# Side-chain changes in a nanobody directed at an AsnC-type protein

The target is an HTH AsnC-type domain-containing protein from the TACK group, or possibly one domain of it: MVETLDRKLLAKLLENSRTPIYKMAEELGVTRQTLSKKLKKLEKEYSLKYTVLPDLKKLGLNLKAYVLLSITSSDEARRKVETKIRKMKEIAQAHYIYGRFDMLLEVLVKDRDELSKLIDVLHETEGVQETETYIVREEVKYKPMDPLLKAMKDRKK

The starting binder is a nanobody (VHH) of 119 residues: QVQLVESGGGLVQAGGTLKLSCAASGSTSNINAMAWYRQAPGKQRELVASIRSSGSTKYADSVKGRFTISKDNAENTLYLRMNSLKPEDTAVYYCKARDMTPYRARNYWGQGTQVTVSS

This is the structural model for those sequences.
Amino acid sequence: MVETLDRKLLAKLLENSRTPIYKMAEELGVTRQTLSKKLKKLEKEYSLKYTVLPDLKKLGLNLKAYVLLSITSSDEARRKVETKIRKMKEIAQAHYIYGRFDMLLEVLVKDRDELSKLIDVLHETEGVQETETYIVREEVKYKPMDPLLKAMKDRKK
Amino acid sequence: QVQLVESGGGLVQAGGTLKLSCAASGSTSNINAMAWYRQAPGKQRELVASIRSSGSTKYADSVKGRFTISKDNAENTLYLRMNSLKPEDTAVYYCKARDMTPYRARNYWGQGTQVTVSS
């Protein structure tokens, strides 16, 4: 169970992790020393990781695609596919799913040529049978922490 | 749909030569790569050689300099010329084709042809 101060501090960090300590302390009604100690404890307890989320199109990753993948039903083939996927930097996420296909991959590449080469590599991997590729036409929303932010603030508004 | 039929396998003495053929039929206009794989008893299927529509080829280390992959695009037929055959080349040889459209790709396999190299 997350304590009230923990929830409020997490919400502040989710909105802007670069907010100065003095400002967050003022807004939360605690001293800077108290907040600094709490933040350090929170970072450990919930394994917080700080990074940046740039606009990928501005940095040349202009094509996002989702690739559905079917695999032969042997444990060995599954392990080989998993090992290969973990090494492929073009794949941002990979999940086993229920349904007609076995896995869903999120792929970020420069263009269609890179996508084609990535599909080639997948099909050269033992166990891969079929792929189906869905190129993202338009990104409507990408706010992966919105559900957590909502949960951390639900008692306030 | 793609159908692959291998031929040219058989029994040959060590040091001998064989030429395998794989005829592709059906909806072949979207094949962008073809390959030969082999599987010896008790072993995993392994890549022997591949060729892309660009003409680019790749060979397993164990067959470099002895095997040559080629494709006749007019006849949609894949070949593997195997020289200096060794007993360890004994396996079922499979033809593979990759059918690729902009949004879907699928691997097709032939039934295989047996190659046996006696000492």

Residues are numbered sequentially along each chain, not by an antibody scheme. The site on the target centres on a helix bearing Arg112, Ser116, Ile119, Asp120, His123 and Glu124, and continues through Val128 into a strand running from Gln129 to Ile135. The binder's CDR3 pairs with this strand and lies against the helix, CDR2 meets the helix's acidic residues, and framework Gln44 reaches the target's Glu76.

All structures and binding outcomes here are computational predictions, and none has been measured by experiment. Each design is compared with the working design, the best so far, which is initially the starting nanobody.

## N32S and K58R

This variant should bind the target about as well as the working design, and neither change is kept. In CDR1, Asn32 only grazes the target's Asp120, and serine makes no steady contact. In CDR2, arginine preserves the salt bridge from Lys58 to the target's Glu124, so the interface chemistry hardly alters.

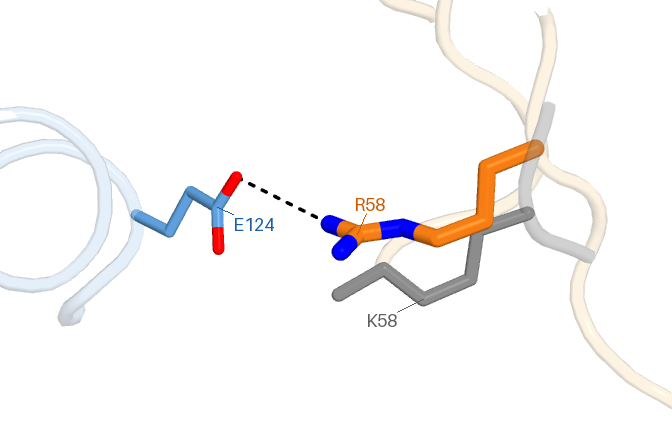
K58R beside the target's Glu124, with the old side chain in gray, the new one in orange and target residues in blue, as in all close-ups. Only one of the repeated predictions is pictured each time, with dashes for its possible hydrogen bonds; some don't hold up in repeat predictions, and the text doesn't count them.

## R98K

Weaker binding is computed for R98K, which is discarded. Arg98 in CDR3 rests against the target's Asp120 and His123 and forms a salt bridge with the former. Lysine keeps the charge but lacks the flat guanidinium group, which may suit the histidine ring better. The variant cannot be placed reliably on the target, so this remains conjecture.

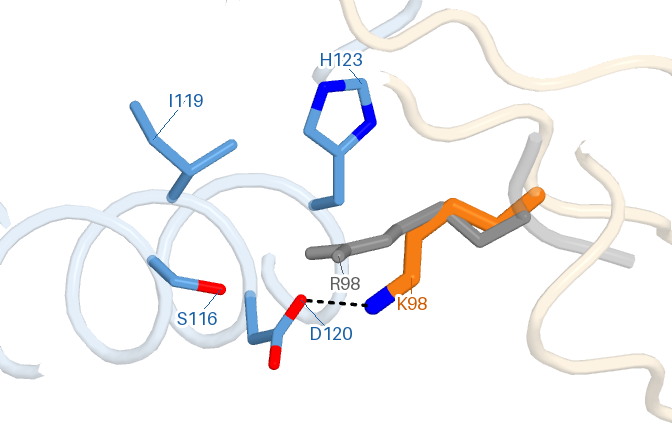
R98K with the target's Ser116, Ile119, Asp120 and His123.

## R52H and A105S

Together, these changes are expected to leave affinity intact, and they are not adopted. Arg52 in CDR2 forms salt bridges with the target's Asp120 and Glu124, which the shorter, mostly neutral histidine is unlikely to reproduce. Ala105 in CDR3 sits against the target's His123 and pairs its backbone with Thr131; serine adds only a hydroxyl. The variant's position is uncertain, leaving its contacts unknown.

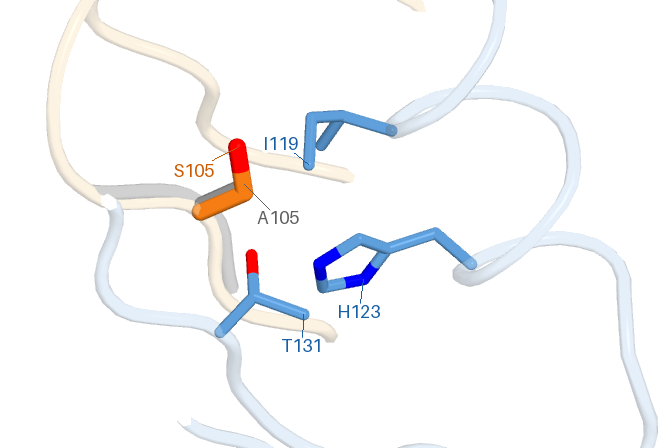
A105S with the target's Ile119, His123 and Thr131.

## R98Y

R98Y probably makes no difference to predicted binding, so Arg98 stays. Tyrosine cannot form the salt bridge to the target's Asp120, yet it fares better than lysine did. Charge therefore seems dispensable here. The ring might preserve contact with the target's His123, but no dependable model confirms this.

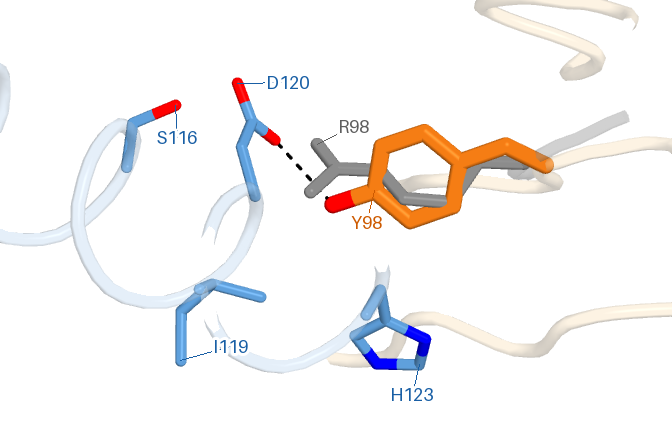
R98Y with the target's Ser116, Ile119, Asp120 and His123.

## Y103L and A105P

Modelled with the target, this variant appears to be a weaker binder and is set aside. Tyr103 and Ala105 in CDR3 form backbone hydrogen bonds with the target's Thr133 and Thr131, respectively. Proline has no amide hydrogen and restricts the backbone, so it could disrupt this pairing. However, the binding geometry is unresolved, and the loss of the tyrosine ring may also contribute.

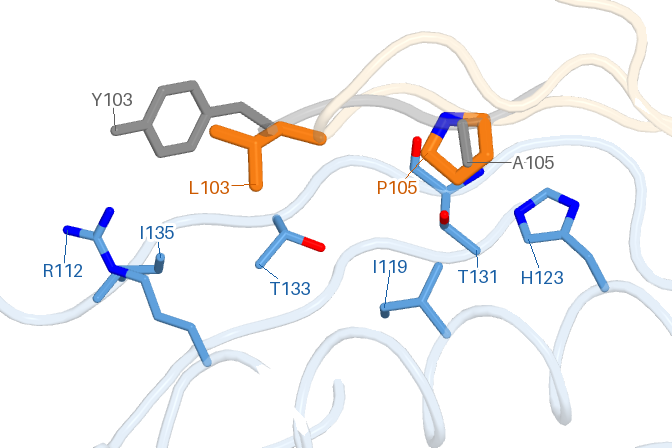
Y103L and A105P with the target's Arg112, Ile119, His123, Thr131, Thr133 and Ile135.

## M100R

The M100R variant should bind more tightly, and it becomes the working design. Met100 in CDR3 lies against the target's Ser116 and Ile119. Arginine keeps the Ile119 contact, hydrogen-bonds to the side chain and backbone of Ser116, and forms a salt bridge with Asp120. A long aliphatic stem with a charged tip seems to match this partly hydrophobic, partly acidic patch. The binder's Asn107 also gains packing against the target's Gln129.

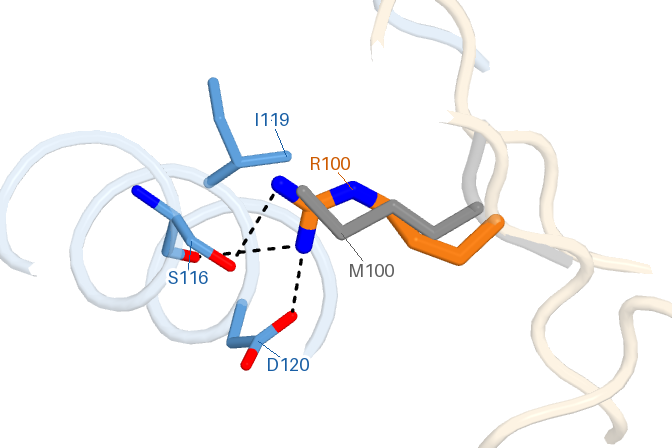
M100R with the target's Ser116, Ile119 and Asp120.

## A33Y

The computed result for A33Y is tighter binding, and the change is carried forward. Neither alanine nor tyrosine at this CDR1 position touches the target consistently, so direct contacts do not explain the gain.

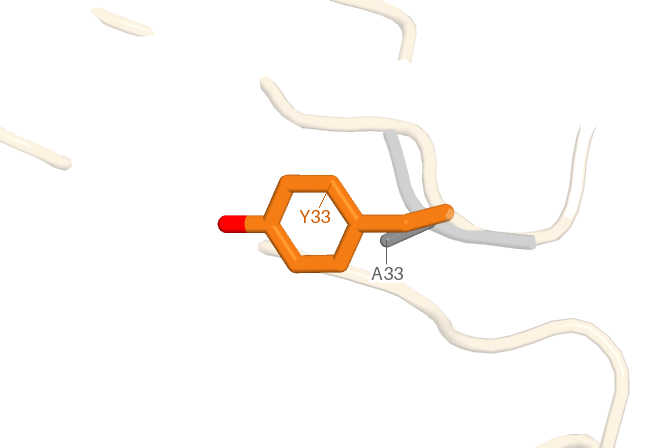
A33Y, with no target residue close enough to be drawn.

## R104S

R104S is expected to leave affinity much as it is, and it is not retained. In the working design, Arg104 of CDR3 leans on the target's Glu132, whereas serine only brushes Thr131 and Glu132. The long side chain seems to contribute little.

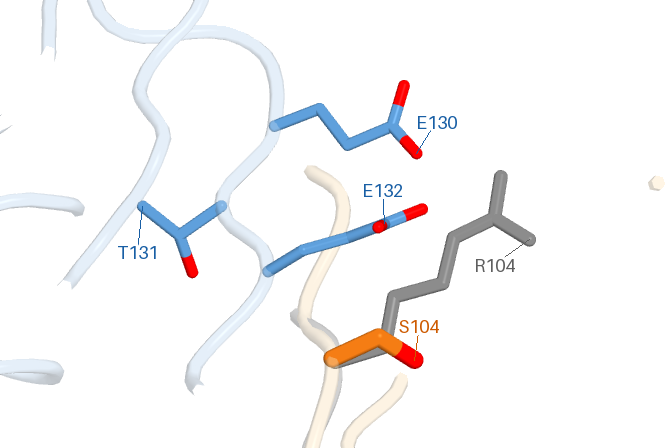
R104S with the target's Glu130, Thr131 and Glu132.

## N107Y

N107Y is predicted to impair binding severely and is rejected. Asn107 in CDR3 hydrogen-bonds to the side chain of the target's His123 and to the backbones of His123 and Val128, while its own backbone pairs with Gln129. The compact amide thus links helix and strand. A bulky ring probably cannot fit or replace this network, and the variant yields no credible docked arrangement.

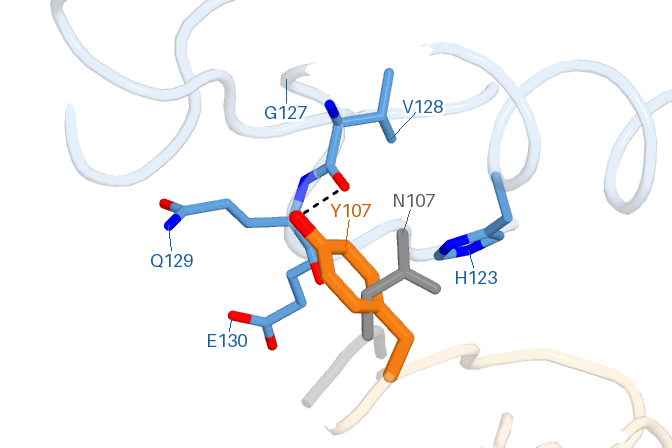
N107Y with the target's His123, Gly127, Val128, Gln129 and Glu130.

## R52I

In the modelled complex, the R52I variant seems no different as a binder, and the working design stands. Isoleucine gives up the salt bridges to the target's Asp120 and Glu124 without making any lasting contact. These bridges apparently add little, perhaps because other basic binder residues already meet both acids.

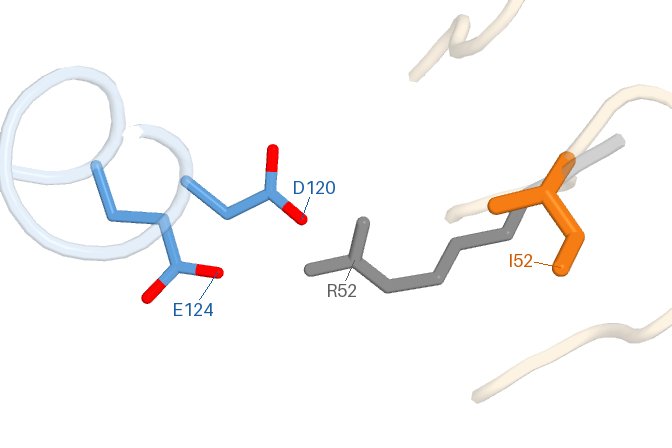
R52I with the target's Asp120 and Glu124.

## P102E

The P102E variant should bind more tightly and becomes the working design. Pro102 in CDR3 has no persistent contact with the target, whereas glutamate forms a salt bridge with the target's Arg112. Complementing this basic end of the helix plausibly accounts for the gain, although removing proline may also relax the loop.

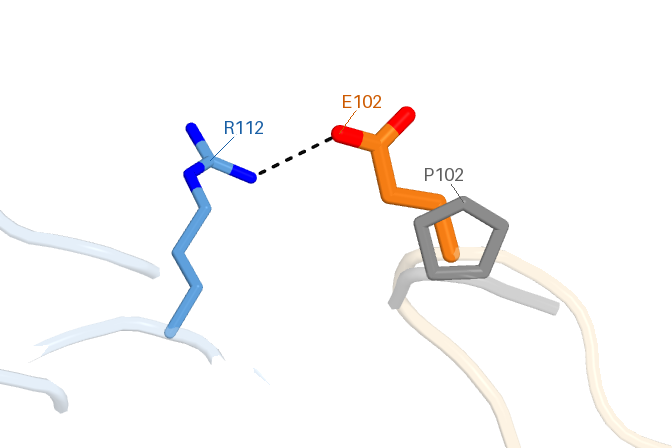
P102E with the target's Arg112.

## R52F and N107Y

Far weaker binding is computed for this pair, and both changes are dropped. Phenylalanine cannot keep Arg52's salt bridge to the target's Asp120, and tyrosine again removes the amide that bonds to the target's His123 and Val128. The variant has no trustworthy placement. N107Y alone was similarly damaging, so it is the likely cause.

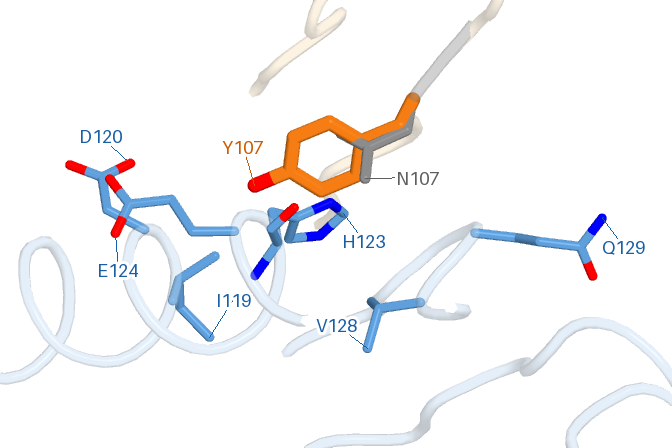
N107Y with the target's Ile119, Asp120, His123, Glu124, Val128 and Gln129, the variant being laid onto the earlier design's pose.

## R100Y

R100Y is expected to lower affinity sharply, so Arg100 remains. Tyrosine loses the hydrogen bonds to the target's Ser116 and the salt bridge to Asp120, and it scarcely reaches Ile119. As with methionine, an uncharged side chain serves less well here, and the rigid ring seems to pack poorly too.

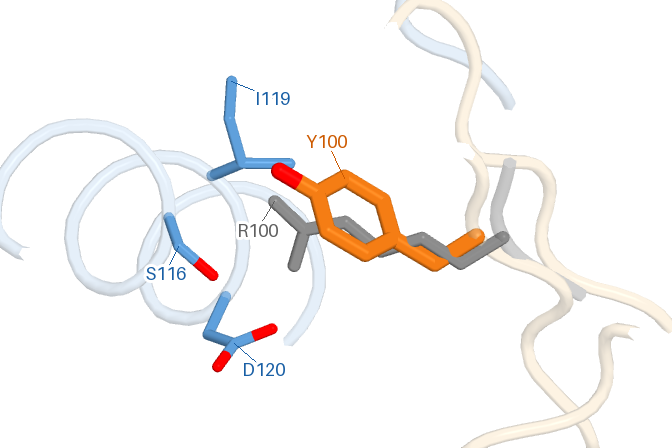
R100Y with the target's Ser116, Ile119 and Asp120.

## R52Y

R52Y probably has no effect on predicted binding and is not taken up. The salt bridge to the target's Asp120 gives way to a hydrogen bond with Glu124. Together with the isoleucine result, this suggests a permissive position.

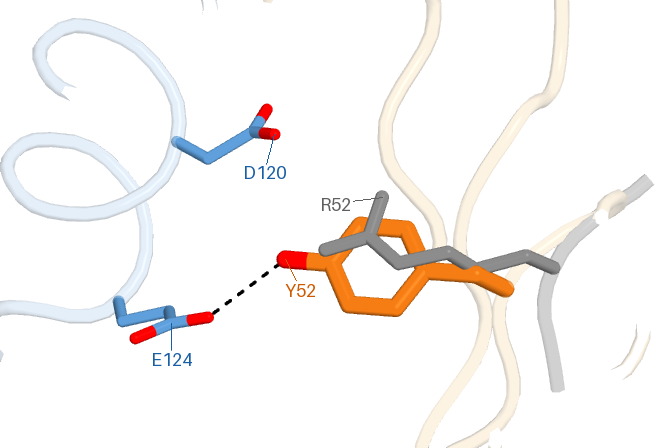
R52Y with the target's Asp120 and Glu124.

## R98T and R100K

Modelled in the complex, this variant appears to be a stronger binder, and both changes enter the working design. Thr98 keeps contact with the target's His123 but gives up the salt bridge to Asp120. Lys100 reproduces arginine's interactions with the target's Ser116, Ile119 and Asp120.

Elsewhere, the binder's Tyr33, Gln44 and Arg52 gain packing against the target's Glu124, Glu76 and Asp120, respectively, while binder Arg106 loses a salt bridge to Glu130. Less crowding of positive charge around Asp120 may help, but neither change can be credited separately.

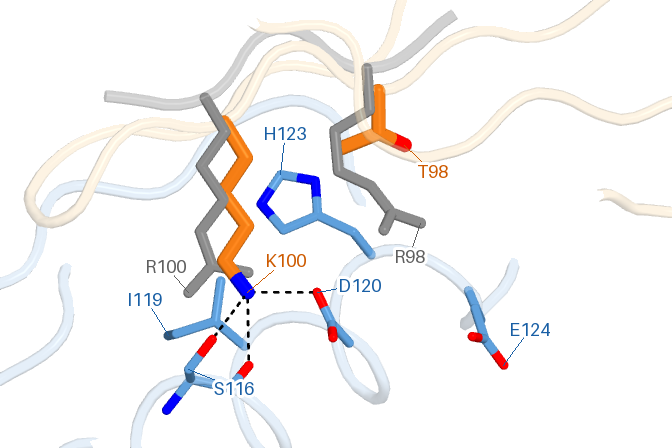
R98T and R100K with the target's Ser116, Ile119, Asp120, His123 and Glu124.

## A105I

The A105I variant should bind far less tightly and is discarded. Ala105 tucks against the target's His123 while its backbone pairs with Thr131. Branched isoleucine probably crowds this space, although no reliable model shows a clash. That reading fits the earlier variant containing the small serine, which was tolerated.

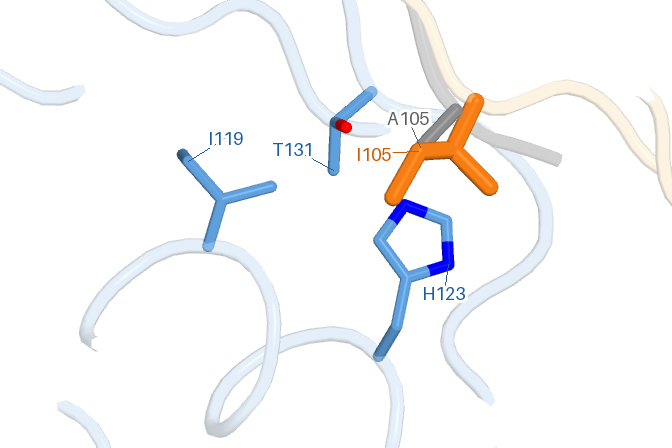
A105I with the target's Ile119, His123 and Thr131.

## The final design

The best design carries A33Y, R98T, M100K and P102E relative to the start. Its interface is modelled with confidence, and it is predicted to bind far more tightly than the starting nanobody.

Its sequence is: QVQLVESGGGLVQAGGTLKLSCAASGSTSNINYMAWYRQAPGKQRELVASIRSSGSTKYADSVKGRFTISKDNAENTLYLRMNSLKPEDTAVYYCKATDKTEYRARNYWGQGTQVTVSS

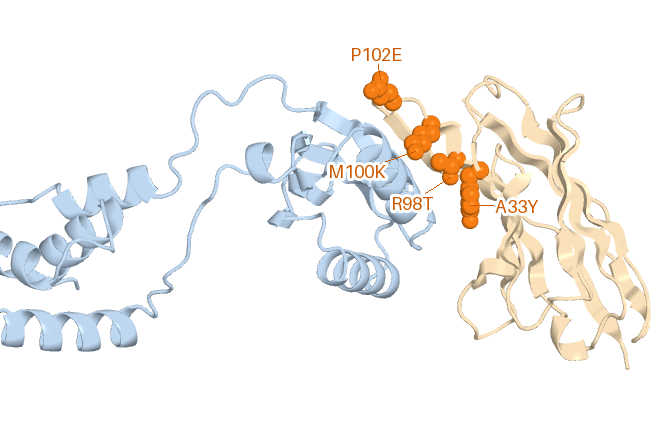
The final complex, with the target in pale blue, the binder in pale orange and side chains that differ from the start as orange spheres.

## What the target asks of a binder

The predictions favor a CDR3 that pairs its backbone with the target's Gln129, Thr131 and Thr133 while matching the chemistry of the adjoining helix. Binder position 107 is best left as asparagine, bonding to the target's His123 and Val128, and position 105 is best kept small. Position 100 calls for a long, basic side chain directed at the target's Ser116, Ile119 and Asp120, and position 102 for glutamate opposite Arg112.

Tyrosine is favored at binder position 33, for reasons that remain unclear, and threonine at 98 in combination with Lys100. Positions 52 and 104 appear tolerant, so a modelled contact is not necessarily an important one. The changes to avoid are tyrosine at 100 or 107, isoleucine at 105, lysine at 98, and proline at 105 together with leucine at 103.